Target, a Cyanovirin-N domain-containing protein from Oidiodendron maius: MLKSTFALFLAVCLPLGSATTYQAALIDFCEDSGCSDADNGIVLSLPDGICFSLEAQGIYIQEFLGDCTFLKVWTSDSCTGSESADLGTPGKCWDVSTRNSFQIYC

Starting antibody Fv, numbered sequentially along each chain: VH: QVQLQQSGPGLVKPSGTLSLTCAVSGASIDGEHSWSWVRQSPGRGLEWIGGIYNVFVFIYSPSLKSRVTMSVDQPKNQFSLHLTSVTAADTAVYYCARGDEVLNYWGQGTLVTVSS VL: DIQLTQSPSSLSVSVGDRVTITCRASQAIGQNFAWYQQKPGKAPKLLLYAADKLESGVPSRFSGSGSGTDFTLTISSLQPEDFATYYCQHGGWLSFFGGGTKVEIK

Folding the sequences together gives this model.
């Protein structure tokens, strides 16, 4: 099974000017909610406070990097609303099949 | 027409930092395209290093881990590669490139040699 | 990790020959698949994308096929300008390029 990098990183709202980016996590965006296709992951570096679309069924976080501590995911596609969850525990598969946006917290 | 012009030192000492810049003309660095660094060595062929997606999202090869960073200077329409703690294994021709899913515009290449 | 294995590693051929180069993925991959041509001292040049679609300006003697694990580049009648090294690429995020196939004059 293969993962598309472009589908996972559509920003919902880009800041004007510059944003500080952080190496946030060693992470897999998985095609199934059980993360059966997790492997070595990627080093994801992105700005704190920016909302991104999420098109994965599972997320496996091997470790958080720097000062980043969790990924917040929402049912909405805009990082809004009360239906959210904080993905803070490394080394486990998170079922994100009902989630449509995410944001890194550092 | 889109052109990618590379600059940076061709000789780097072991344990030092490799730094390269790609200047883009004929298009703006924006969120509609990816902007990547790829290297090529005789023993390993072509190897993807990392890419810039949506201007502010960076994805790096896990094999390079914390040694690699990239940056964008939108006012100058340039993007850069930094690779720390280099060894002879990092000797390669380095290319910048633009694409959507595949790389259809490439810089001219920069041979970087890691030698004392 | 997805590995791309090209075969053969080199070919010795004559102008006018039909040339076939294969690229095998270590697991099934999607159609985000490309072929590049590289001549000495120059950057790679995109030939085909989406497994079988010709990039603008590429002669029709080049064709691509394949899906799943096996992909093929064919040159129907080799021309003098086609002596080069050819690389396959998967557009996923961790394993991007095959090892190359050098096509040399006999």
């Amino acid at each position: 099974m293969l993962k598309s990098t472009f589908a996972l990183f559509l920003a919902v709202c880009l800041p004007l000017g510059s944003a500080t980016t952080y190496q946030a996590a060693l992470i897999d965006f998985c095609e199934d909610s059980g993360c059966s296709d997790a492997d070595n992951g990627i080093v994801l570096s992105l700005p704190d406070g920016i909302c991104f679309s999420l098109e994965a069924q599972g997320i496996y976080i091997q470790e958080f990097l720097g000062d980043c501590t969790f990924l917040k995911v929402w049912t909405s596609d805009s990082c809004t609303g009360s239906e959210s969850a904080d993905l803070g525990t490394p080394g486990k598969c998170w079922d994100v099949s009902t989630r449509n946006s995410f944001q890194i917290y550092c | 027409q889109v052109q990618l012009q590379q600059s940076g030192p061709g000789l780097v000492k072991p344990s030092g930092t490799l730094s390269l810049t790609c200047a883009v003309s004929g298009a703006s660095i924006d969120g509609e395209h990816s902007w990547s660094w790829v290297r090529q060595s005789p023993g390993r062929g072509l190897e993807w290093i990392g890419g810039i997606y949506n201007v502010f999202v960076f994805i790096y090869s896990p094999s390079l881990k914390s040694r690699v960073t990239m940056s964008v200077d939108q006012p100058k329409n340039q993007f850069s590669l930094h690779l720390t703690s280099v060894t002879a294994a990092d000797t390669a021709v380095y290319y910048c490139a633009r694409g959507d899913e595949v790389l259809n515009y490439w810089g001219q290449g920069t041979l970087v040699t890691v030698s004392s | 990790d997805i590995q791309l294995t090209q075969s053969p590693s080199s070919l010795s051929v004559s102008v006018g020959d039909r040339v076939t180069i294969t690229c095998r993925a270590s697991q099934a991959i999607g159609q985000n698949f490309a072929w590049y041509q590289q001549k000495p001292g120059k950057a790679p040049k995109l030939l085909l994308y989406a497994a079988d679609k010709l990039e603008s300006g590429v002669p029709s003697r080049f064709s691509g096929s394949g899906s799943g694990t096996d992909f093929t580049l064919t040159i129907s009648s080799l021309q003098p300008e086609d002596f080069a090294t050819y690389y396959c690429q998967h557009g996923g995020w961790l394993s991007f390029f095959g090892g190359g196939t050098k096509v040399e004059i006999k």

All structures and binding effects described here are computed, not measured.

## Candidate 1

Q: What does light-chain Gly30Ser, in CDR-L1, do to the starting design?

A: Predicted binding is essentially unchanged. Neither glycine nor serine makes steady contact with the target, so the added hydroxyl apparently has nothing to engage. The edit is not kept.

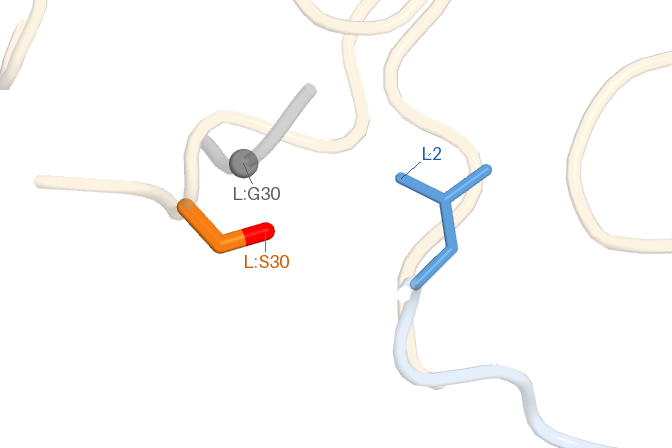
Light-chain Gly30Ser with target Leu2, showing the old side chain in gray, the new one in orange and target residues in blue. Here and below, any dashes link polar atoms that lie close in one sampled model; only those that persist from model to model count as bonds in the text.

## Candidate 2

Q: How does heavy-chain Phe56Tyr, in CDR-H2, compare with the starting design?

A: The calculation rates them about equally. Phenylalanine packs against target Leu14 and Pro47. Tyrosine keeps both, adds packing on target Leu16 and hydrogen-bonds to the backbone of Leu16 and Gly17, while heavy-chain Asn54 gains packing on target Phe9. These additions bring no clear benefit, so Phe56 stays.

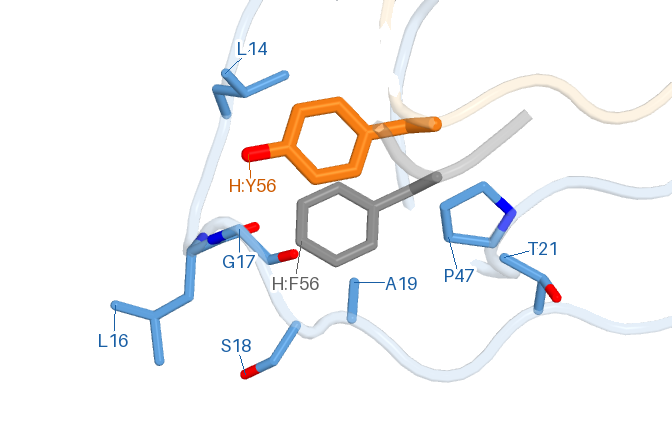
Heavy-chain Phe56Tyr with target Leu14, Leu16, Gly17 and Pro47.

## Candidate 3

Q: What follows from heavy-chain Ser34Thr/Asn54Gly, in CDR-H1 and CDR-H2?

A: Predicted binding is much weaker. Ser34 had no steady target contact, whereas Asn54 hydrogen-bonded to the backbone of target Phe9. Glycine has no side chain to make such a bond and may loosen the loop. However, the complex cannot be placed reliably, and neither edit is tested alone.

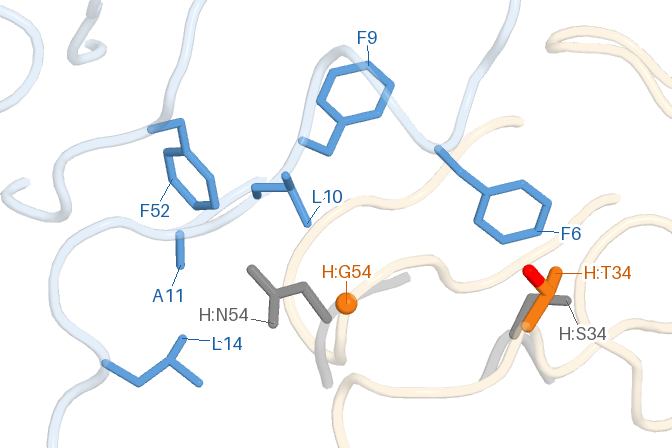
Heavy-chain Ser34Thr/Asn54Gly laid onto the earlier pose, with target Phe6, Phe9 and Leu10.

## Candidate 4

Q: How does heavy-chain Phe58Leu, in CDR-H2, fare?

A: It is disfavored by the calculation. Phe58 rests against target Thr21 and Ser45, and its backbone hydrogen-bonds to that of Ser45, in a target strand. Leucine may support this pairing less well than a flat ring, though its modelled pose is too uncertain to tell.

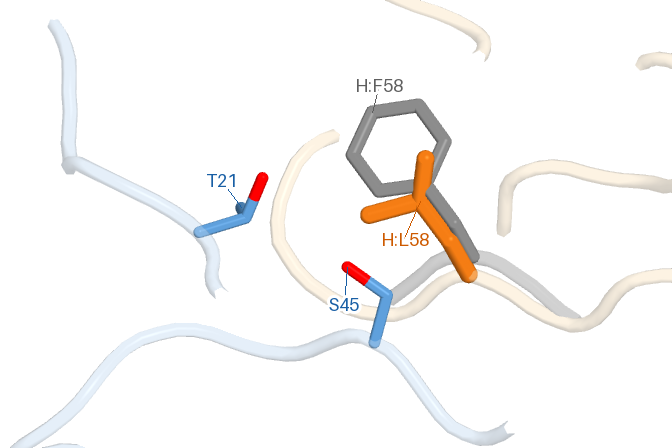
Heavy-chain Phe58Leu laid onto the earlier pose, with target Thr21 and Ser45.

## Candidate 5

Q: What about heavy-chain Val57Ile/Phe58Leu, neighbors in CDR-H2?

A: Predicted binding is weaker than for the starting design. Val57 sat against hydrophobic target Phe9, Leu46 and Phe52, and no dependable pose shows how isoleucine fits there. Phe58Leu is disfavored by itself, so Val57Ile fails to rescue it but is not necessarily harmful.

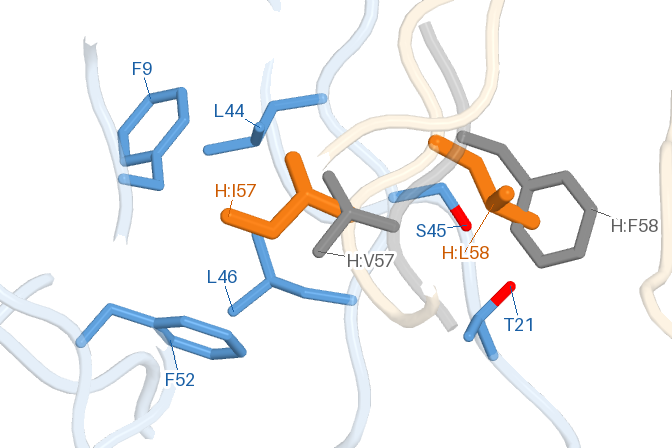
Heavy-chain Val57Ile/Phe58Leu with target Phe9, Thr21, Ser45, Leu46 and Phe52.

## Candidate 6

Q: What is the effect of heavy-chain Asn54Arg/light-chain His90Met, in CDR-H2 and CDR-L3?

A: The calculation strongly disfavors the pair. His90 had no steady target contact, while Asn54 bonded to the backbone of target Phe9. Both replacements of Asn54 accompany large losses, suggesting that its short amide matters. Each comes with a second edit and an unreliable pose, leaving that inference tentative.

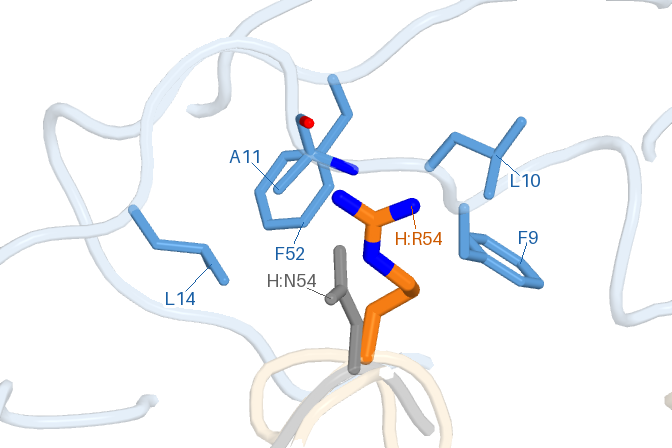
Heavy-chain Asn54Arg laid onto the earlier pose, with target Phe9, Leu10 and Leu14.

## Candidate 7

Q: What happens with heavy-chain Val57Trp/light-chain Ala28Tyr, in CDR-H2 and CDR-L1?

A: Much weaker binding is predicted. Ala28 made no steady target contact. Tryptophan may be too bulky for valine's place among target Phe9, Leu46 and Phe52, but without a trustworthy pose or separate tests the cause remains open. The starting design is still the best design so far.

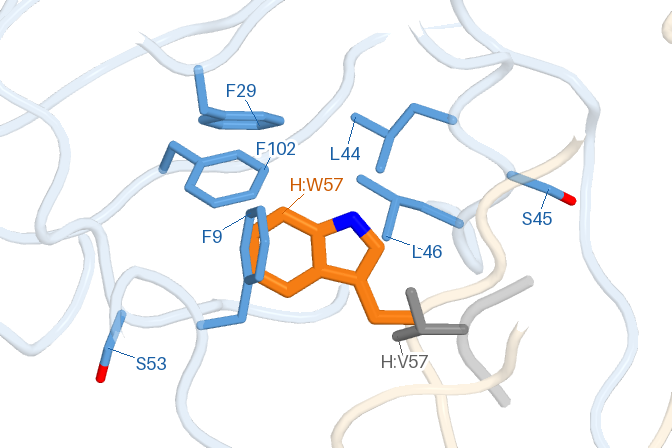
Heavy-chain Val57Trp with target Phe9, Leu46 and Phe52.

## Candidate 8

Q: How does heavy-chain Ser34Asn/Tyr53Val, in CDR-H1 and CDR-H2, perform?

A: Predicted binding is stronger. Previously, Ser34 had no steady contact and Tyr53 only grazed target Thr5. Now Asn34 packs against target Phe6, and Val53 against Phe6 and Phe9. A compact hydrophobic side chain may let these rings settle closer, although the two edits cannot be credited separately. Both carry forward in the new best design so far.

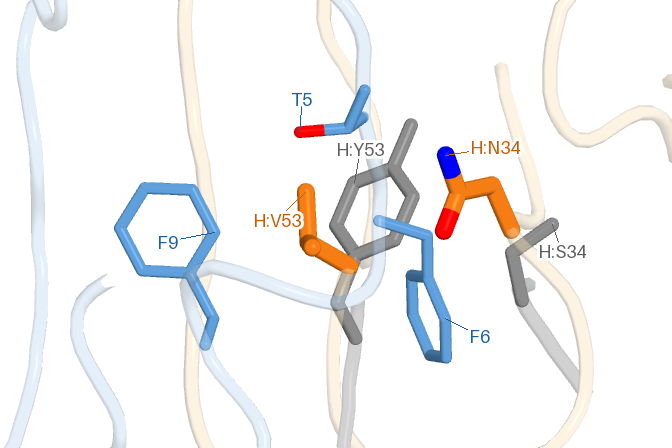
Heavy-chain Ser34Asn/Tyr53Val with target Thr5, Phe6 and Phe9.

## Candidate 9

Q: What does light-chain Leu94Phe, in CDR-L3, do to the best design so far?

A: It is heavily disfavored by the calculation. Leucine packed against target Ile42, but the antibody now takes a different pose, with phenylalanine against target Ile50. The rigid ring may not fit the original site.

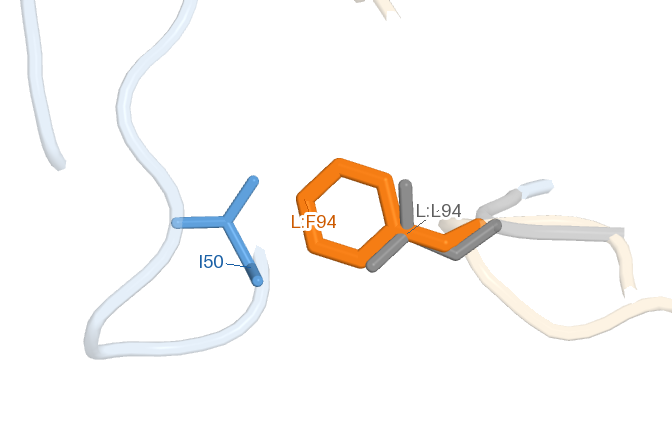
Light-chain Leu94Phe with target Ile50, the old binder laid onto the new pose.

## Candidate 10

Q: How does heavy-chain Ile59Leu/light-chain Leu94Gln, in CDR-H2 and CDR-L3, compare?

A: Predicted binding is far weaker. Both original residues packed against target Ile42. In the altered pose, Leu59 meets target Ile50 and Phe52, while Gln94 only brushes Ile50. Changing two partners of Ile42 together may remove an anchor, though the share of each edit is unknown.

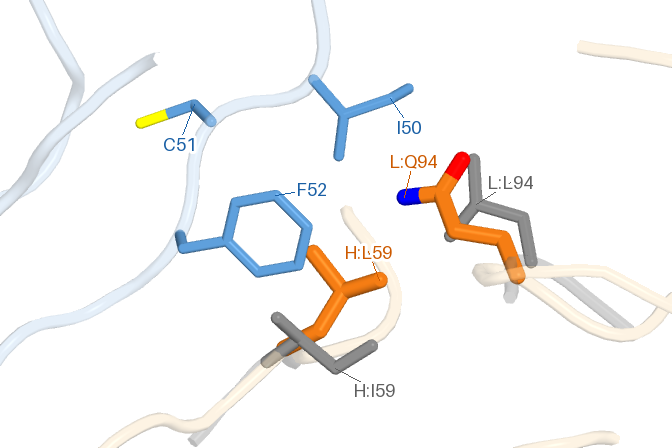
Heavy-chain Ile59Leu/light-chain Leu94Gln with target Ile50 and Phe52, the old binder laid onto the new pose.

## Candidate 11

Q: What comes of light-chain Trp93Ile, in CDR-L3?

A: The calculation disfavors it. In the best design so far, tryptophan spans target Lys3, Ser4, Leu8, Phe9, Phe29 and Ile42. Isoleucine retains only Ile42, adding packing and a backbone hydrogen bond with target Thr5. The smaller side chain probably cannot replace the broad ring's hydrophobic coverage.

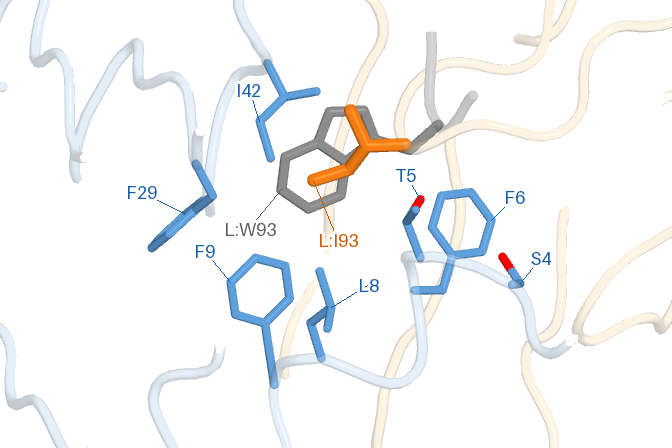
Light-chain Trp93Ile with target Thr5, Leu8, Phe9, Phe29 and Ile42.

## Candidate 12

Q: What does light-chain Leu94Lys, in CDR-L3, do?

A: Stronger binding is predicted. Lysine preserves leucine's packing on target Ile42 and adds a salt bridge to target Asp39 and a hydrogen bond to the backbone of target Gly41. Its flexible hydrocarbon stem and charged tip seem to suit a hydrophobic spot beside an acidic loop, a combination phenylalanine and glutamine do not offer. Although heavy-chain Val53 loses its packing on target Phe9, Lys94 joins the best design so far.

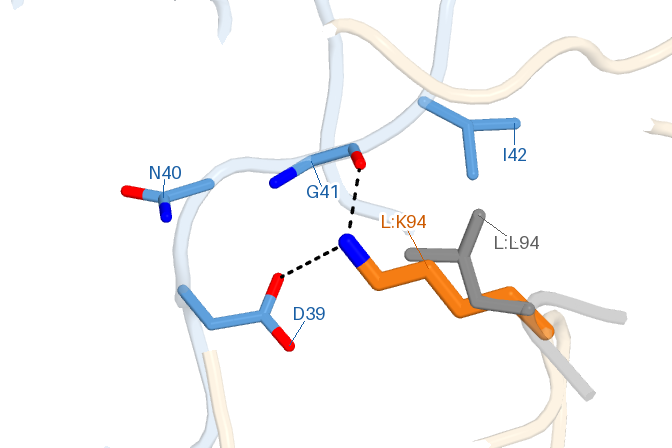
Light-chain Leu94Lys with target Asp39, Asn40, Gly41 and Ile42.

## Candidate 13

Q: With those three edits in place, how does heavy-chain Phe56Tyr fare?

A: Predicted binding stays about level. Tyrosine keeps phenylalanine's contact with target Pro47 and adds Leu14. Elsewhere, heavy-chain Asn34 gains packing on target Phe6, and light-chain Trp93 on target Leu8. Either ring seems acceptable here, and the edit is not adopted.

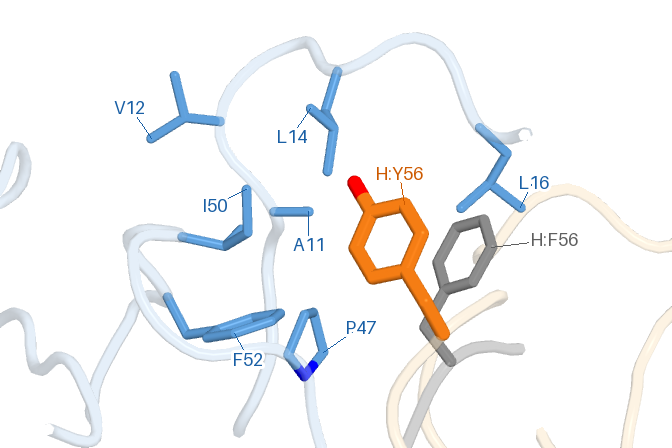
Heavy-chain Phe56Tyr with target Leu14, Leu16 and Pro47.

## Candidate 14

Q: What is the result of heavy-chain Phe58Trp, in CDR-H2?

A: Predicted binding is weaker. Tryptophan keeps the backbone pairing with target Ser45 and adds packing on target Thr21 and Ser45, while heavy-chain Phe56 gains a backbone hydrogen bond to Thr21. These contacts do not explain the loss. Since leucine is also disfavored, the position may prefer phenylalanine's particular size and shape.

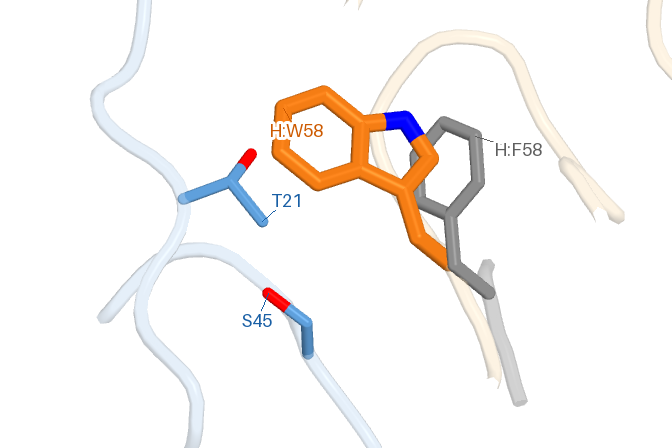
Heavy-chain Phe58Trp with target Thr21 and Ser45.

## Candidate 15

Q: What happens with heavy-chain Phe56Trp/light-chain Trp93Gly, in CDR-H2 and CDR-L3?

A: The pair is strongly disfavored by the calculation. The pose shifts, with Trp56 keeping target Pro47 and adding Pro15. Gly93 loses tryptophan's packing on target Phe29 and scarcely reaches Phe6. Removing that ring is a plausible cause, given the Trp93Ile result, but Phe56Trp may contribute.

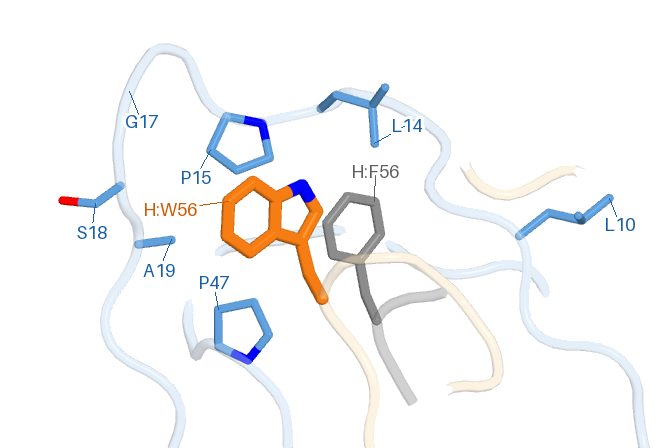
Heavy-chain Phe56Trp with target Leu14, Pro15 and Pro47.

## Candidate 16

Q: How does light-chain Trp93Leu/Lys94His, in CDR-L3, compare with the best design so far?

A: Weaker binding is predicted. Leu93 retains target Phe29 and adds Thr5 and Phe9. His94 packs against target Gly41 and Ile42 but lacks lysine's salt bridge to Asp39 and hydrogen bond to Gly41. Histidine is shorter and mostly uncharged, which could explain the loss, as could the missing tryptophan. Neither edit is kept.

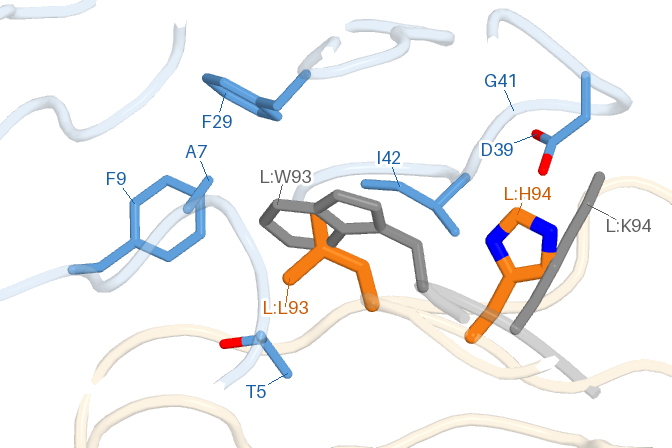
Light-chain Trp93Leu/Lys94His with target Phe9, Phe29, Asp39, Gly41 and Ile42.

## The overall best

Candidate 12 is the best design, carrying heavy-chain Ser34Asn/Tyr53Val and light-chain Leu94Lys. Its interface is modelled with confidence, and its predicted binding is much stronger than that of the starting design.

Final sequence: VH: QVQLQQSGPGLVKPSGTLSLTCAVSGASIDGEHNWSWVRQSPGRGLEWIGGIVNVFVFIYSPSLKSRVTMSVDQPKNQFSLHLTSVTAADTAVYYCARGDEVLNYWGQGTLVTVSS VL: DIQLTQSPSSLSVSVGDRVTITCRASQAIGQNFAWYQQKPGKAPKLLLYAADKLESGVPSRFSGSGSGTDFTLTISSLQPEDFATYYCQHGGWKSFFGGGTKVEIK

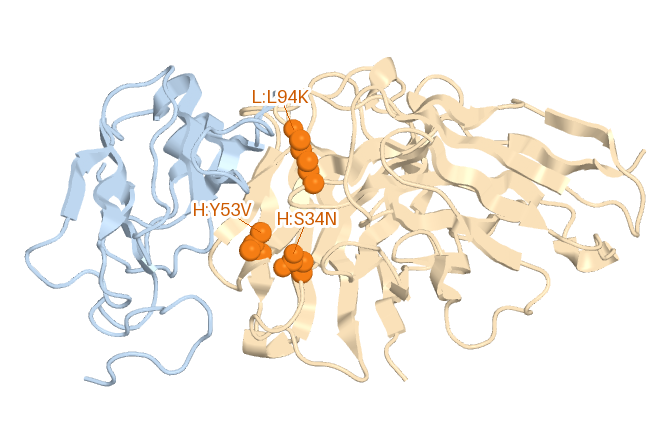
The whole final complex, with the target pale blue, the binder pale orange and side chains that differ from the start as orange spheres.

## What this target wants

The predictions favor a CDR-H2 that pairs with a target strand, through backbone hydrogen bonds from heavy-chain Phe58 to target Ser45 and heavy-chain Tyr60 to target Val43. On the heavy chain, they favor phenylalanine at 58, accept phenylalanine or tyrosine at 56 against target Pro47, and retain a small hydrophobic residue at 57 against target Phe52. Heavy-chain Asn34 and Val53 are favored together, although their contacts with target Phe6 do not persist in the final model.

Target Ile42 is a hydrophobic hub, contacted by heavy-chain Trp48 and Ile59 and light-chain Lys94. On the light chain, the calculation favors a long, flexible, positive side chain at 94 to reach target Asp39, and tryptophan at 93 against target Phe29.

The predictions argue against shrinking light-chain Trp93, placing phenylalanine at light-chain 94, or exchanging heavy-chain Phe58 for leucine or tryptophan. More tentatively, since the evidence comes from paired edits, they discourage replacing heavy-chain Asn54, putting a bulky ring at heavy-chain 57, or changing two partners of target Ile42 at once.